Researcher: The target is an SCP2 sterol-binding domain-containing protein from Paracoccaceae, possibly one domain of it: MSEMVKAGVKALRKKVGDRKFDGSVRFVIRDEGSIRIDENGVSIDDSDAEVTLTASVDTFRGIIEGKVKPATAFMTGRLKVDGSMGTAMKLAGLLG

The starting design is a 94-residue minibinder: NEEERRRRRNREYRRLQIQFNIIGLRDILRDNPDLPDEVKQQLREYIRQLRELLESDEDDDEEFRRLAPPIRDFVIEVEELIEEMERRRRRRNQ

Modelled complex:
Amino acid sequence: MSEMVKAGVKALRKKVGDRKFDGSVRFVIRDEGSIRIDENGVSIDDSDAEVTLTASVDTFRGIIEGKVKPATAFMTGRLKVDGSMGTAMKLAGLLG
Amino acid sequence: NEEERRRRRNREYRRLQIQFNIIGLRDILRDNPDLPDEVKQQLREYIRQLRELLESDEDDDEEFRRLAPPIRDFVIEVEELIEEMERRRRRRNQ
Repeated sequence: MSEMVKAGVKALRKKVGDRKFDGSVRFVIRDEGSIRIDENGVSIDDSDAEVTLTASVDTFRGIIEGKVKPATAFMTGRLKVDGSMGTAMKLAGLLG
Repeated sequence: NEEERRRRRNREYRRLQIQFNIIGLRDILRDNPDLPDEVKQQLREYIRQLRELLESDEDDDEEFRRLAPPIRDFVIEVEELIEEMERRRRRRNQ
């Protein structure tokens, strides 16, 4: 089990809080694993979702630490978006 | 018909991509007020051009494809500049 994925779940749960996310996201962290964000919260899960976001460990860490904005990562190719762009934008707004 | 529905879905996706790019450019401006005026002007100009694409009723796929690479390259350069500015600030404060 990846320590980065465990840390990512903790960080994302803190940012999401008690909110119910309107949609489903699979965040693939290259060479580490996948995190799911949906109306039930944040979990370690690789199930299909409305959108799949893919990033390196360094980009993911930057995003959850607030040092890298998701929109900027998308623009520069550091964040790949497959599926619902609208759902991706909702998550970006939450993390922003 | 199916072809028309497919074209509508593709257009909607492209317009969302354009919006996401505008958000990214605005984030840079908001977070970095100390950027040189020339850099900030160019960021604002790209935002203006992307907004014009959103206001158009025409198929904006080809025009966005022309705009996206130079915007991406410019943002990479700006991020490098921001990092260098931060490094210099830290050295002065140490």

How does it sit?

Modeller: Every structure and binding outcome here is a computed prediction, not a measurement. On binder helix 1, Y13, L16 and Q17 gather around target M85, while F20 spans target A71, F74, M85, M89 and A92. Binder N21 and L25 meet target M75, I23 meets target A71, and D27 and R30 lie by target K69. On binder helix 3, R72, V75 and I76 rest against target T76, and E79 forms a salt bridge with target R78.

Researcher: Does Q19I+G24W in the binder weaken or strengthen binding?

Modeller: It greatly weakens predicted binding. Both helix 1 positions only grazed the target, Q19 at target M89 and G24 at target A71, T72 and M75. The new design cannot be placed reliably. Tryptophan may not fit where glycine sat, but the changes aren't separated.

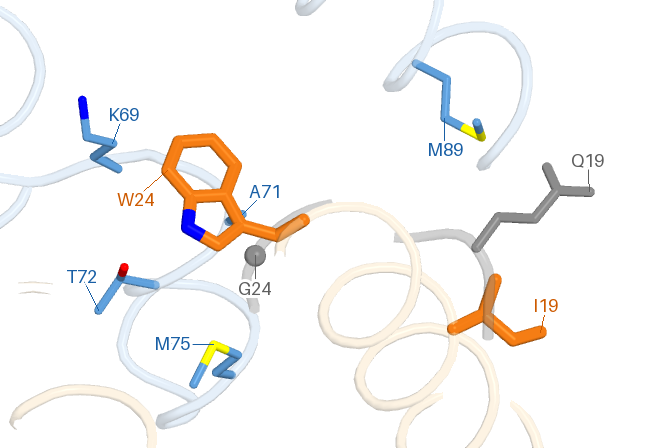
Q19I+G24W near target A71, T72, M75 and M89, with old side chains gray, new ones orange and target residues blue. These views use one predicted model apiece and draw its polar contacts as dashes; a bond that most other predictions lack is treated as absent in the text.

Researcher: Summarise the binding consequence of I76H.

Modeller: Reduced binding is predicted. Histidine keeps this helix 3 contact with target T76 and adds a hydrogen bond to its backbone, which apparently doesn't make up for losing isoleucine's nonpolar shape.

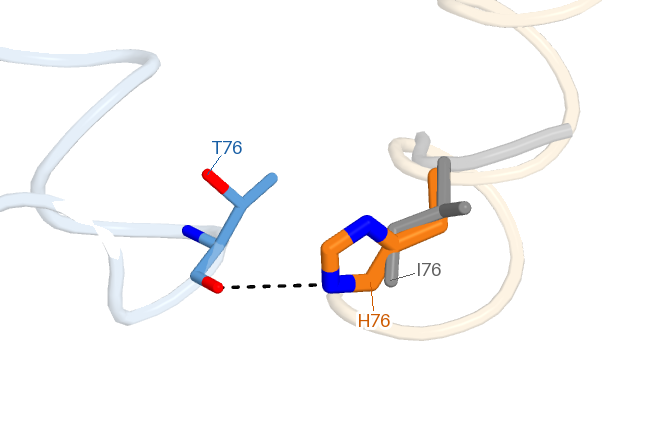
I76H beside target T76.

Researcher: Does L16F+R30H leave binding intact?

Modeller: No, it impairs predicted binding. On helix 1, phenylalanine still meets target M85 and M89, and histidine removes a positive charge near target K69. However, binder F20 loses target A71 and A92, which may outweigh binder Q17 gaining target F74.

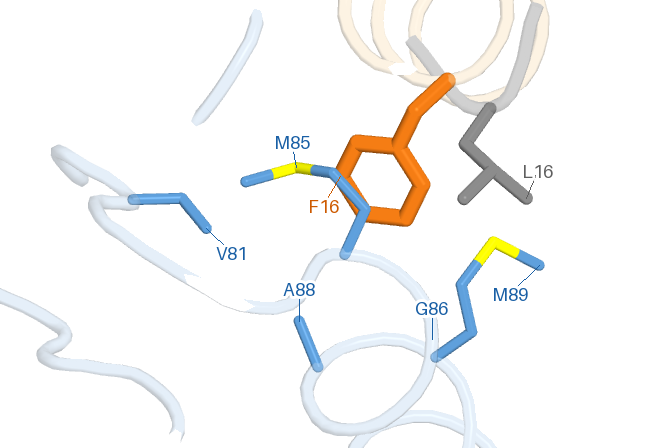
L16F beside target M85, G86 and M89.

Researcher: What's the effect of I76L?

Modeller: Negative, by prediction. Leucine touches target T76 as isoleucine did, so the contacts don't explain it. With histidine also falling short, isoleucine's particular branching may matter.

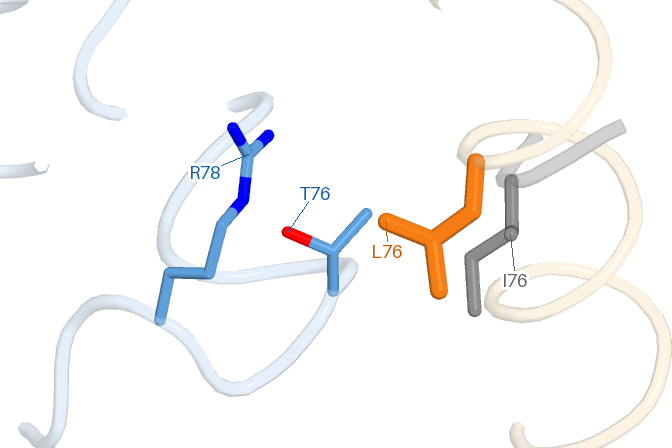
I76L near target T76 and R78.

Researcher: Does N21V weaken or strengthen binding?

Modeller: It strengthens predicted binding. Valine keeps the helix 1 contact with target M75, and binder V75 now reaches that methionine too. A nonpolar side chain probably suits methionine better than asparagine's amide does. N21V is carried forward.

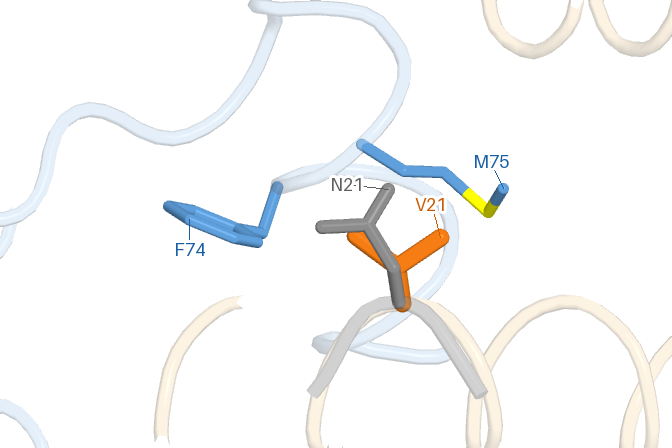
N21V beside target F74 and M75.

Researcher: What is the consequence of adding R72G?

Modeller: Sharply reduced binding is expected, compared with the best design so far. Arginine lay against target T76, whereas glycine only brushes it and target M75. Binder I23 also loses target A71. Glycine removes packing surface and may loosen helix 3.

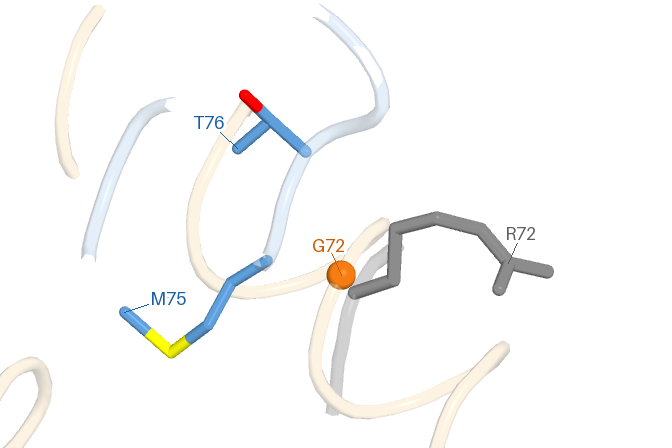
R72G near target M75 and T76.

Researcher: Does L16I leave binding intact?

Modeller: No, predicted binding is badly impaired. Leucine rested on target M85 and M89; with isoleucine, no dependable binding arrangement emerges. Branching nearer the backbone may fit poorly against these methionines.

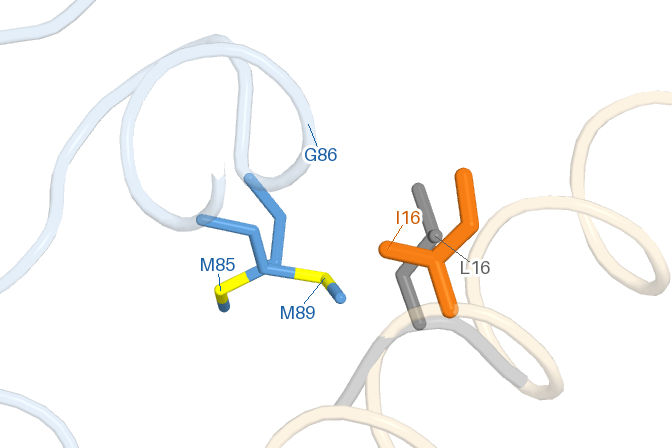
L16I with target M85, G86 and M89.

Researcher: What does R72F do to binding?

Modeller: Neutral, as modelled, so arginine stays. Phenylalanine leans on target M75 instead of T76. Binder F20 gains target P70, while binder I23 and V75 lose target A71 and T76, respectively. Taken with glycine, this suggests that bulk matters more here than charge.

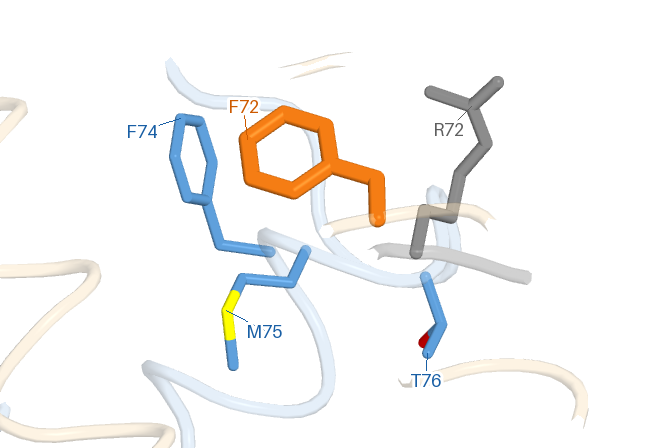
R72F near target F74, M75 and T76.

Researcher: Does L16F without R30H weaken or strengthen binding?

Modeller: It weakens predicted binding greatly. The ring keeps target M85 and M89 and adds G86, so lost contacts aren't the explanation. Together with L16I, this suggests a site suited to leucine's size and shape.

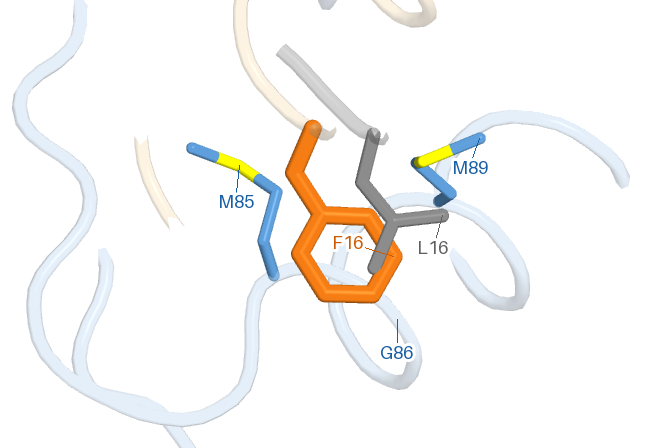
L16F against target M85, G86 and M89.

Researcher: Summarise what D61A does.

Modeller: Enhanced binding is predicted. Neither aspartate nor alanine holds a target contact from this helix 3 position, but binder Y13 gains a hydrogen bond to the backbone of target G83. The effect looks indirect, perhaps through alanine's preference for helices. D61A joins N21V.

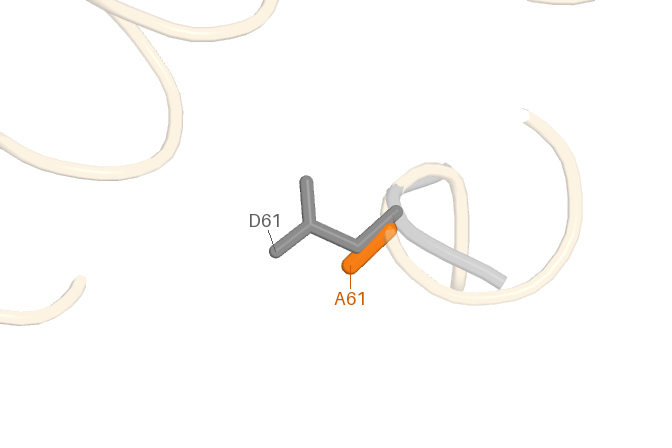
D61A, with no target residue close enough to draw.

Researcher: Does V75Y leave binding intact?

Modeller: No, it severely impairs predicted binding. Valine on helix 3 nestled against target M75 and T76, and the tyrosine design finds no trustworthy placement. The ring is probably too large.

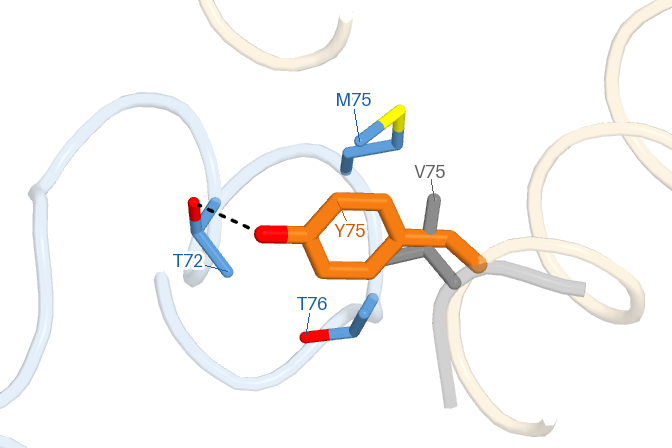
V75Y near target T72, M75 and T76.

Researcher: What's the effect of E79R?

Modeller: Negative, in the prediction. Helix 3 loses its salt bridge to target R78, and the new arginine merely skims target T72. Binder Y13 also loses its bond to target G83. Reversing the charge plausibly trades attraction for repulsion.

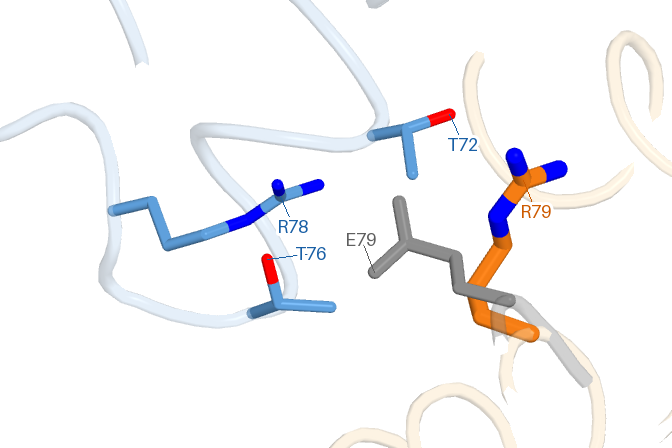
E79R near target T72, T76 and R78.

Researcher: Does Y13N+D27Q weaken or strengthen binding?

Modeller: It strengthens computed binding. On helix 1, asparagine keeps the bond to target G83 and replaces tyrosine's packing against target M85 with a hydrogen bond to its backbone. Glutamine, like aspartate, touches target K69. Binder F20 gains target P70 and binder V21 gains target F74, while binder I23 leaves target A71 and binder R30 no longer sits by the like-charged target K69. A short amide may suit that stretch of backbone, though neither change earns sole credit. Both are kept.

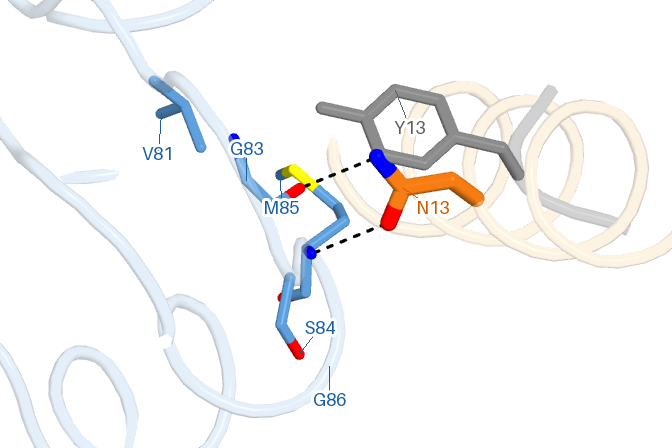
Y13N beside target G83, S84 and M85.

Researcher: Summarise the binding consequence of Q17K+G24Y.

Modeller: Greatly reduced binding is predicted. On helix 1, Q17 lay against target F74 and M85, and G24 was just within reach of target A71, T72 and M75. Now the binder's placement is uncertain. As with G24W, I suspect crowding by a ring, though both came with another change.

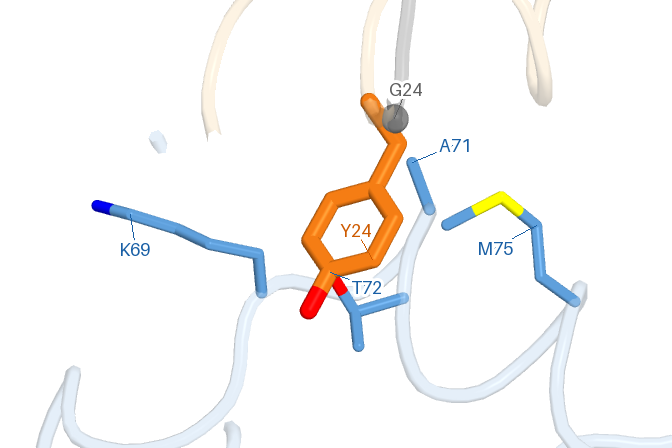
G24Y laid onto the earlier design's pose, near target K69, A71, T72 and M75.

Researcher: Does R9G+Q17K leave binding intact?

Modeller: Yes, predicted binding is essentially untouched, and the pair isn't kept. Position 9 on helix 1 has no lasting target contact either way. Lysine meets target F74 and M85 as glutamine did, probably through its hydrocarbon stem. That points to G24Y as the previous design's problem.

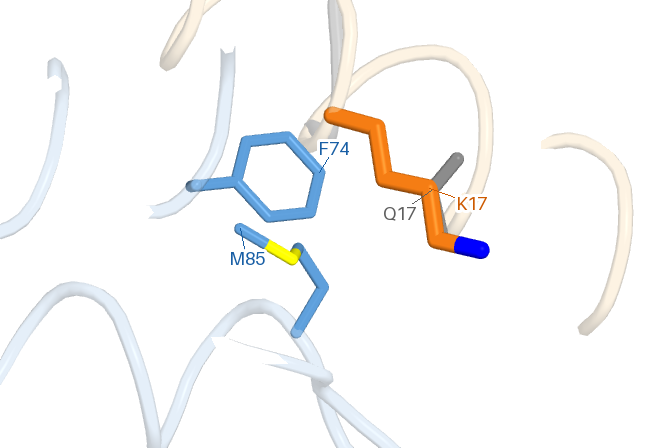
Q17K beside target F74 and M85.

Researcher: What's the effect of Q27E+V75T?

Modeller: Neutral, as computed, so the best design so far stands. Glutamate still touches target K69, and threonine retains target M75 and T76. Unlike tyrosine, threonine is close to valine in shape, which may explain the tolerance.

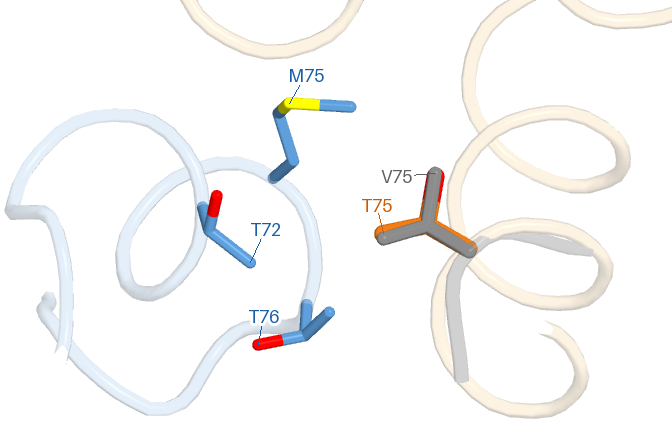
V75T near target T72, M75 and T76.

Researcher: Which design is best overall?

Modeller: Y13N+N21V+D27Q+D61A, with a confidently modelled interface and far better predicted binding than the start: NEEERRRRRNRENRRLQIQFVIIGLRQILRDNPDLPDEVKQQLREYIRQLRELLESDEDDAEEFRRLAPPIRDFVIEVEELIEEMERRRRRRNQ

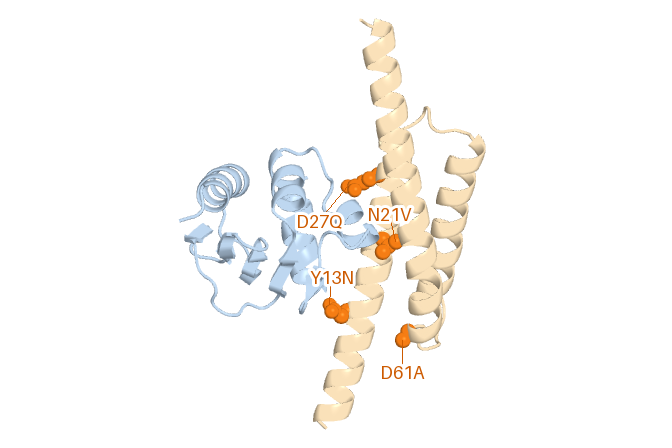
The final complex, with the target pale blue, the binder pale orange and side chains that differ from the start as orange spheres.

Researcher: What does this target want from a binder?

Modeller: The predictions favor closely fitted nonpolar side chains over target F74, M75, M85 and M89. On binder helix 1, that means leucine at 16 and valine at 21, around the widely contacting F20, which was never varied. Asparagine at 13, bonding to target backbone, is favored together with glutamine at 27.

On binder helix 3, they favor a substantial side chain at 72, a compact one at 75 and isoleucine at 76, all around target T76, plus glutamate at 79 facing target R78. Alanine at 61 appears to help indirectly.

They argue against isoleucine or phenylalanine at binder position 16, glycine at 72, tyrosine at 75, histidine or leucine at 76, arginine at 79 and, probably, large rings at 24.